# An antibody Fv against a MerR family regulator

The starting design was an antibody Fv seated against a largely helical face of a MerR family transcriptional regulator from an unclassified Phenylobacterium. All structures and binding changes here were computed rather than measured.

Target: MSASPEFSLTQLSRTYGVTPRAIRHYDDVGLIKPHRNRANRRRLDLAERDRLLFILRLREAGLGLGEISRIVAVGRRHGPSEQLARACDALSDRIVDLECALPPKPASVEAAVSVLKALETEMAA

Starting design: VH: QVQLQQSDAELVKPGASVKISCKASGYIFTFYLLHWVKQKPEQGLEWIGYIDPKKGNTKYNEKFKGKATLTADKSSSTAYMQLNSLTSEDSAVYFCKMGLYLYWGQGTTLTVSS VL: DIVMTQSQKFMSTSLGNRVSVTCKASQNIGNGLAWFQQKPGQSPKTLIYSASSRHSGVPDRFTGSGSGTDFTLTINNVQSEDLAEYFCQQYNNYPLTFGGGTKLEIK

Predicted starting complex, target first:
């Protein structure tokens, strides 16, 4: 029983609706950096949990993992403000592309708009 | 607050041209398409077209090709619609609209009379 | 072009009542539909997008339903400030097209 902010894949899956397989895949491609506990099970600290949540928001908006990887790389190199600005640009491009190519694909423009508006608010703060 | 502030009402003669402006604030102008819509008194709404303020791309309703020209100035966060060869059929309220459905400008009344 | 039809041009009701405004598309538009409110002398205001999702700040007494070709805006507990004209817009295909509007009168 840890008092530290540490999260199992099962906890994250239940809380946020992401599959453990998806989390393992994000680890495998370098998007997140879990550590291993004594039982050799993946655990995320608070920072990596927050990164996972950011990745999930961008996935909800319909961004692909390749684009998300480039956004995260900007954040690791240039800090969270640059990461946020890059994510907003990518979401804007996706929104415009979807709206120009009506009818939209199943990953709807509405999800991307919702996420971009939320991130714009964060960027202004 | 998102705001789309349009230019004042216009009274013009047939055959003239007019340029209606739409100044955006409260959001990043280049992030969204900007649409233009015509509303005639006691009639419905007609979509005129859109502009992508970042790239300058436009799309027009076929009915308005040759009538309307859409432009945008990124530095002032302002979009423009020029209407040419005006007739009484062009008398209407014209709106700019952010994206497919997000926010509307207050409208610009155009009256074309001899 | 997709024709959007609002068969009721006018509707009259009393405060507190429930009213339904209908909109029919000439072909399947999925959920690509928005509802707008236009009060007298004002610009349109977005109520509903994606057929059933409320726009920010819209009271929960406004609900949207339907998909495909038949859509309904329902106003529960009608208030005096709901005196307005209501339009649907499809955004499934270009050109974007609008219903003819429904004027709600409140006695």
């Amino acid at each position: 029983m840890s008092a530290s902010p540490e999260f199992s894949l099962t906890q994250l899956s239940r809380t946020y609706g992401v599959t453990p397989r998806a989390i393992r895949h994000y680890d495998d491609v370098g998007l997140i950096k879990p550590h291993r506990n004594r039982a050799n099970r993946r655990r995320l600290d608070l920072a990596e949990r927050d990164r996972l949540l950011f990745i999930l928001r961008l996935r909800e908006a319909g961004l692909g993992l390749g684009e998300i990887s480039r956004i995260v790389a900007v954040g690791r190199r240039h800090g969270p403000s640059e990461q946020l600005a890059r994510a907003c640009d990518a979401l804007s491009d996706r929104i415009v592309d979807l709206e120009c190519a009506l009818p939209p694909k199943p990953a709807s423009v509405e999800a991307a708009v919702s996420v971009l508006k939320a991130l714009e608010t964060e960027m202004a703060a | 607050q998102v705001q789309l502030q349009q230019s004042d009402a216009e009274l013009v003669k047939p055959g003239a041209s007019v340029k209606i402006s739409c100044k955006a604030s409260g959001y990043i102008f280049t992030f969204y398409l900007l649409h233009w819509v015509k509303q005639k008194p006691e009639q419905g709404l007609e979509w005129i077209g859109y502009i992508d303020p970042k790239k300058g791309n436009t799309k027009y309703n076929e009915k308005f090709k040759g009538k309307a020209t859409l432009t945008a100035d990124k530095s002032s966060s302002t979009a423009y619609m020029q209407l040419n060869s005006l007739t009484s059929e062009d008398s209407a309220v014209y709106f700019c609209k952010m994206g497919l459905y997000l926010y509307w400008g207050q409208g610009t009344t155009l009256t074309v009379s001899s | 072009d997709i024709v959007m039809t609002q068969s009721q041009k006018f509707m009259s009701t009393s405060l507190g009542n429930r009213v339904s405004v209908t909109c029919k598309a000439s072909q399947n538009i999925g959920n690509g539909l928005a509802w707008f409110q236009q009060k007298p002398g004002q610009s349109p205001k977005t109520l509903i997008y994606s057929a059933s999702s409320r726009h920010s700040g819209v009271p929960d007494r406004f609900t949207g339903s339907g998909s495909g070709t038949d859509f309904t805006l329902t106003i529960n507990n009608v208030q005096s400030e709901d005196l307005a004209e209501y339009f649907c817009q499809q955004y499934n295909n270009y050109p974007l097209t609008f219903g003819g509007g429904t004027k709600l009168e409140i006695k």

Numbering is sequential along each chain. Antibody residues carry HC (heavy chain) or LC (light chain), and unprefixed residues are the target's.

In CDR-H1, HC F31 and HC Y32 lay against L116 and E120, and HC L33 covered V96, E99 and C100. HC K54 in CDR-H2 paired with D93, while CDR-H3 reached E99, E110 and V113. The light chain gathered around E110 and the stretch from E99 to L102. Each round altered the incumbent, the best design so far.

Round 1. With HC Y32W + LC Y91G, predicted affinity fell sharply. HC Y32 had hydrogen-bonded to E120; tryptophan kept L116 and reached I95 and V113, but left the glutamate. Glycine removed the bond from LC Y91 to E110. Losing hydroxyls that served target carboxylates probably outweighed the added hydrophobic contact.

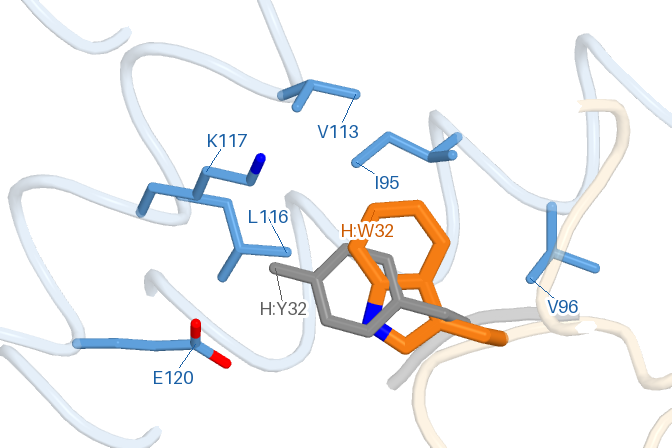
HC Y32W with target I95, V113, L116 and E120, showing the old side chain in gray, the new in orange and target residues in blue. These views use one predicted model apiece and draw its polar contacts as dashes; some don't hold up in repeat predictions, and the text doesn't count them.

Round 2. Following HC L102E + HC Y103F, the target was predicted to be bound less well than by the incumbent. HC L102 in CDR-H3 exchanged its nonpolar contact with V113 for a salt bridge to K117, and HC 103 lost its faint touch on that lysine. An exposed ion pair may have been poor compensation for uncovering the valine.

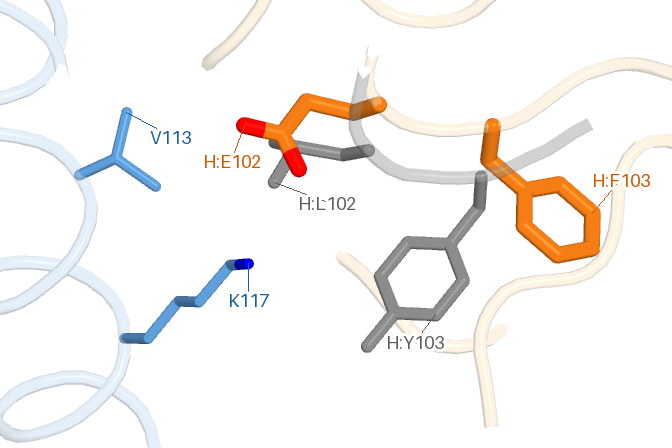
HC L102E + HC Y103F with target V113 and K117.

Round 3. As a result of HC K54R + LC Y94R, modelled affinity decreased. HC R54 kept the D93 salt bridge and added bonds to D89 and S92. In CDR-L3, LC R94 still hydrogen-bonded to the E99 backbone but lost the tyrosine's packing against E99 and C100. That snug aromatic fit may have mattered more than the extra polar bonds.

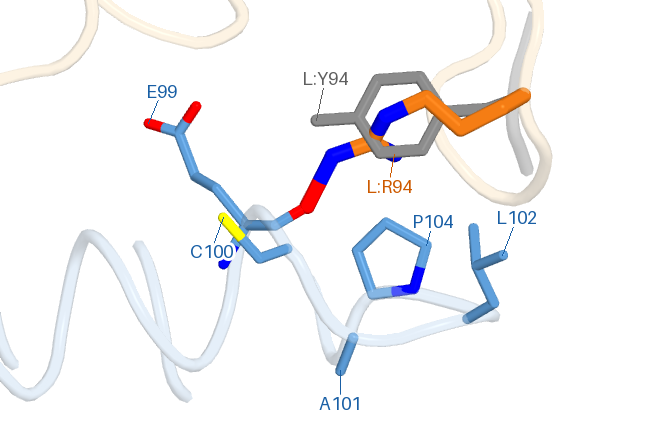
LC Y94R with target E99, C100, L102 and P104.

Round 4. The mutant HC L33S + HC L102G was classed as strongly affinity-reducing in the prediction. Serine hydrogen-bonded to E99 but no longer covered V96 and C100, and glycine abandoned V113. Removing both leucines presumably left these nonpolar patches poorly filled.

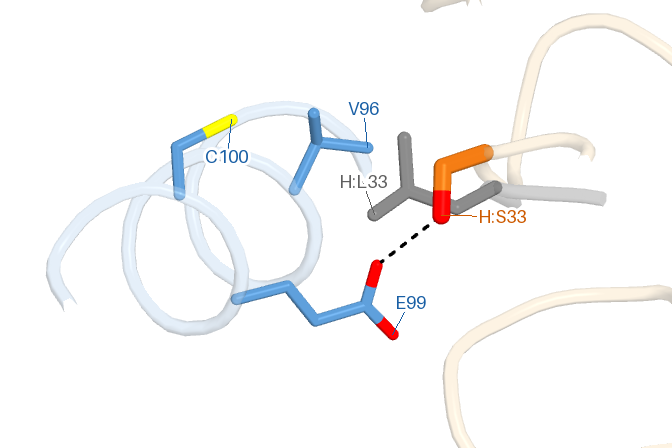
HC L33S with target V96, E99 and C100.

Round 5. With HC F31R + HC L100F, affinity was expected to increase, and this design became the incumbent. HC R31 gave up L116 but kept contact with C88, S92 and E120, adding salt bridges to D89 and E120. In CDR-H3, HC F100 extended the leucine's E99 contact to P104 and V109 and gained a backbone hydrogen bond to E99. Both charge matching and fuller packing were plausible contributors.

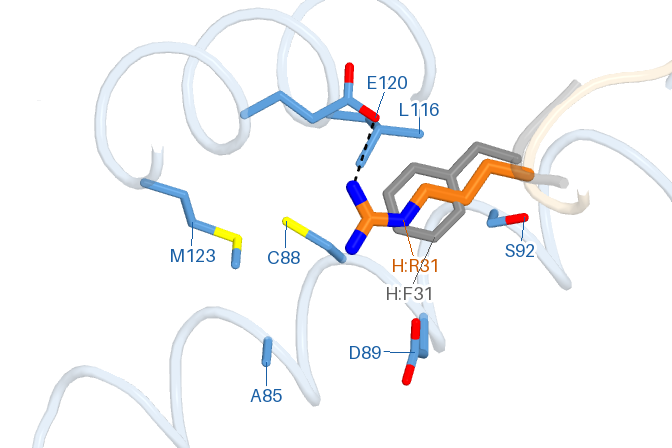
HC F31R with target C88, D89, S92, L116 and E120.

Round 6. Following HC F100R + LC N93S, predicted binding was far weaker than the incumbent's. Arginine formed a salt bridge with E99 but surrendered the backbone bond, P104 and V109, while HC Y101 and HC L102 lost their contacts. LC 93 was peripheral before and after, which suggested that the damage lay in CDR-H3.

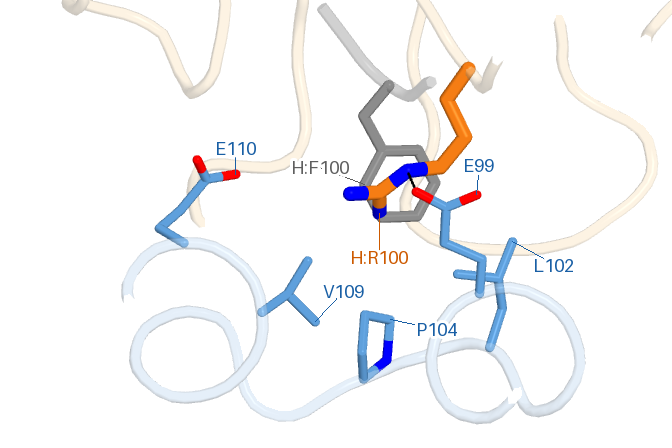
HC F100R with target E99, P104, V109 and E110.

Round 7. As a result of HC D52P + LC Y91D, computed affinity decreased. Proline sat more closely against V96. Aspartate, however, lost the tyrosine's hold on P106 and E110, meeting P104 instead, and may have been repelled by the glutamate. The Fv settled in a different position, drawing HC R31 away from C88 and S92.

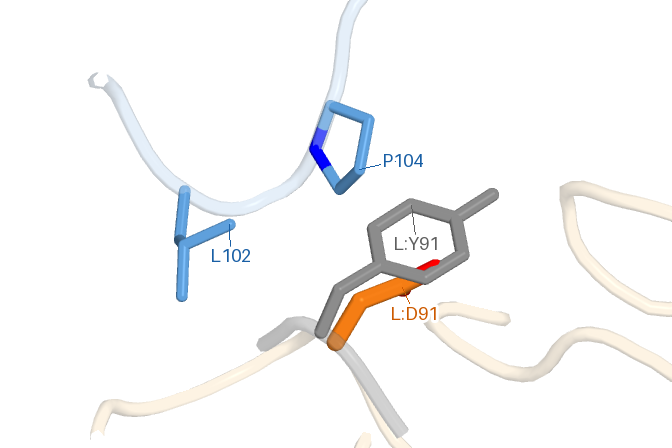
LC Y91D with target L102 and P104, the old binder overlaid on the new pose.

Round 8. The mutant HC R31E + LC S50M was predicted to be strongly affinity-reducing. HC R31 had paired with D89 and E120, and LC S50 in CDR-L2 had hydrogen-bonded to E110. The new complex could not be placed reliably, so its contacts were unknown. Repulsion between glutamate and the acidic patch was a reasonable guess, as was crowding by methionine.

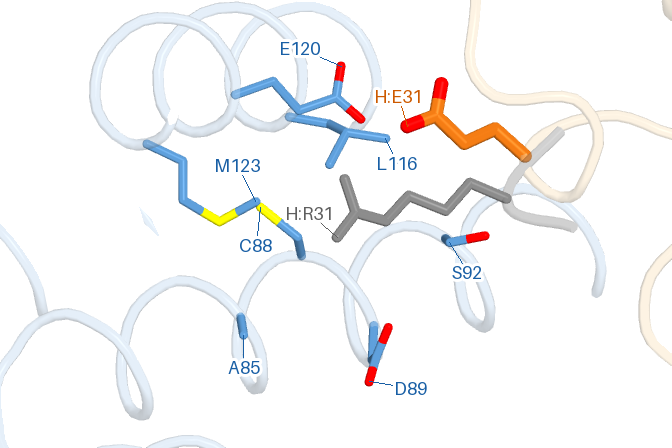
HC R31E with target C88, D89, S92 and E120.

Round 9. With HC Y50F + LC Y91K, affinity was expected to decline. HC F50 retained the C100 contact without a hydroxyl. Lysine, despite its complementary charge, left E110 and P106 and only brushed the L102–P104 loop. The Fv moved, and HC Y32 lost L116 and E120. As in rounds 1 and 7, nothing at LC 91 reproduced the tyrosine's bond to E110.

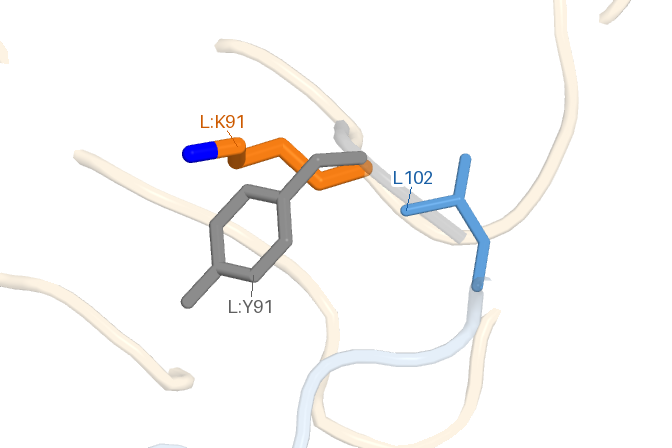
LC Y91K with target L102, the old binder overlaid on the new pose.

Round 10. Following HC D52N + HC L102Y, modelled binding was much poorer than the incumbent's. HC 52 still only grazed V96. Tyrosine kept V113 and hydrogen-bonded to E99, but HC F100 lost V109 and its own backbone bond to E99. The larger ring may have crowded its neighbour, so merely reaching V113 seemed insufficient.

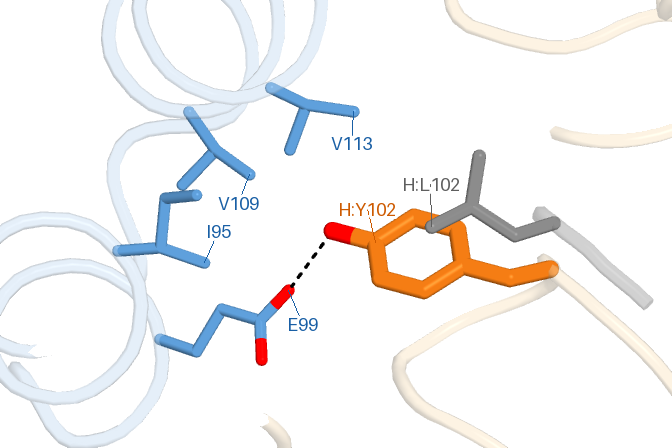
HC L102Y with target I95, E99, V109 and V113.

Round 11. As a result of HC K54E + LC N92Y, predicted affinity decreased. The charge reversal removed the D93 salt bridge and left HC 54 without a lasting partner, as might be expected beside an aspartate. In CDR-L3, tyrosine only skimmed P106, against which the smaller asparagine had rested.

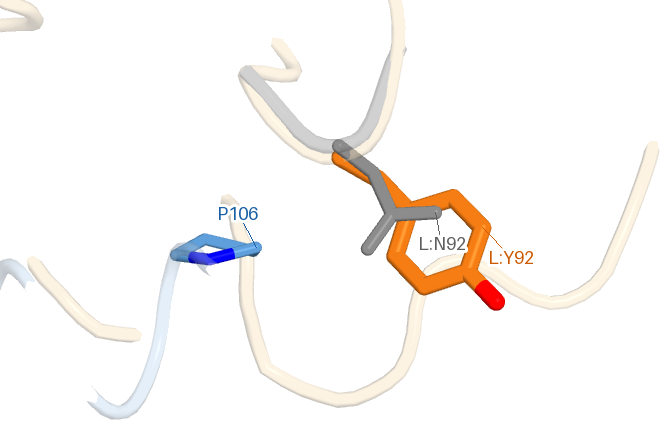
LC N92Y with target P106.

Round 12. The mutant HC F100R + LC N92Q was computed to be strongly affinity-reducing. Arginine paired with E99 and E110, yet again lost P104 and V109, and HC L102 again left V113. Glutamine at LC 92 gave up P106. Together with round 6, this suggested that salt bridges could not replace nonpolar packing at HC 100.

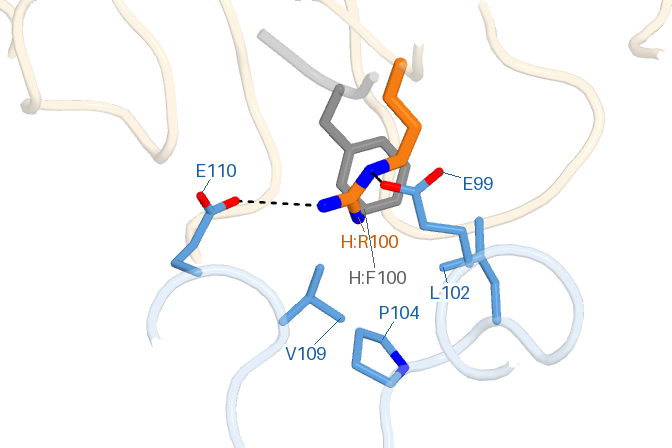
HC F100R with target E99, P104, V109 and E110.

Round 13. With HC L33I + LC S50G, affinity was predicted to rise, and this design became the incumbent. Isoleucine covered V96, E99 and C100 just as leucine had, while glycine lost the serine's hydrogen bond to E110. The contacts did not explain the gain, and neither substitution could be credited alone.

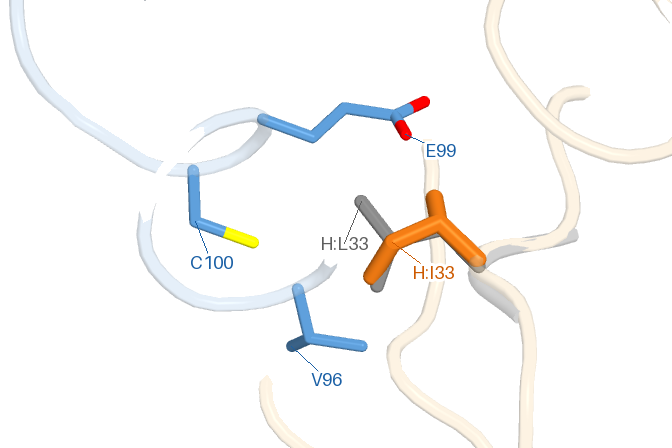
HC L33I with target V96, E99 and C100.

Round 14. Following HC G99T + HC Y101D, the target was expected to be bound far less well than by the incumbent. Threonine, like glycine, made only glancing contact with E99. Aspartate lost the tyrosine's contact with E110, perhaps through charge repulsion. The Fv was displaced, and HC R31 left C88 and S92.

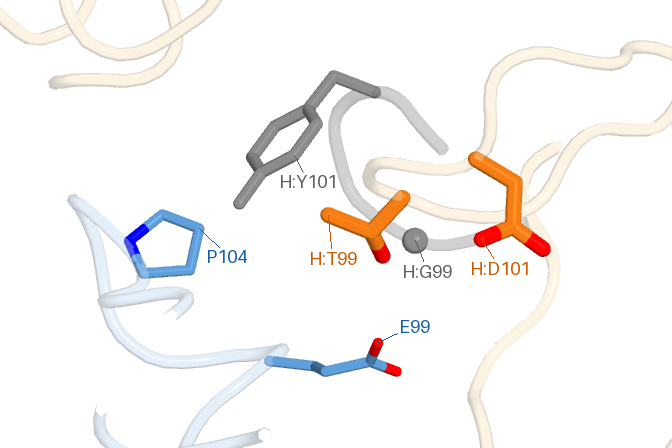
HC G99T + HC Y101D with target E99 and P104, the old binder overlaid on the new pose.

The best design overall came from round 13 and carried HC F31R + HC L33I + HC L100F + LC S50G. Its interface was modelled with confidence, and it was predicted to bind better than the start.

Final design: VH: QVQLQQSDAELVKPGASVKISCKASGYIFTRYILHWVKQKPEQGLEWIGYIDPKKGNTKYNEKFKGKATLTADKSSSTAYMQLNSLTSEDSAVYFCKMGFYLYWGQGTTLTVSS VL: DIVMTQSQKFMSTSLGNRVSVTCKASQNIGNGLAWFQQKPGQSPKTLIYGASSRHSGVPDRFTGSGSGTDFTLTINNVQSEDLAEYFCQQYNNYPLTFGGGTKLEIK

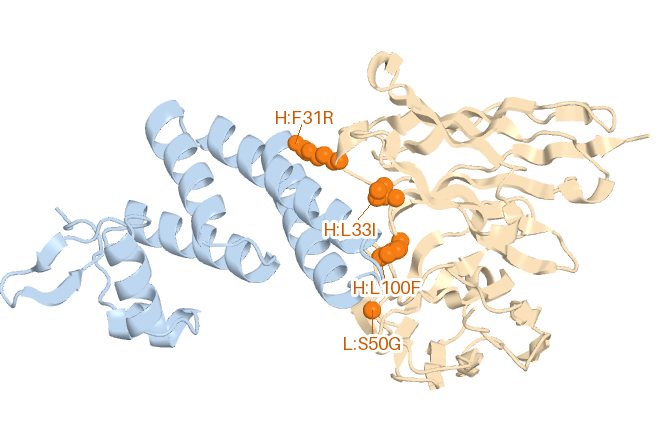
The final complex, with the target pale blue, the binder pale orange and side chains that differ from the start as orange spheres.

Since substitutions came in pairs, preferences at single positions remained inferences. The predictions favored positive charge toward the acidic edge, with arginine at HC 31 facing D89 and E120 and lysine at HC 54 facing D93. They favored well-fitted hydrophobes in the middle: isoleucine at HC 33 over V96 and C100, phenylalanine at HC 100 against P104 and V109, and leucine at HC 102 on V113. Tyrosines suited the glutamates, with HC Y32 at E120, LC Y94 at the E99 backbone, and HC Y101 and LC Y91 at E110. Glycine was accommodated at LC 50.

The predictions disfavored acidic side chains near the target's carboxylates, replacement of LC Y91, and either shrinking or enlarging HC L102. Above all, they disfavored gaining a salt bridge or hydrogen bond at the expense of close nonpolar packing.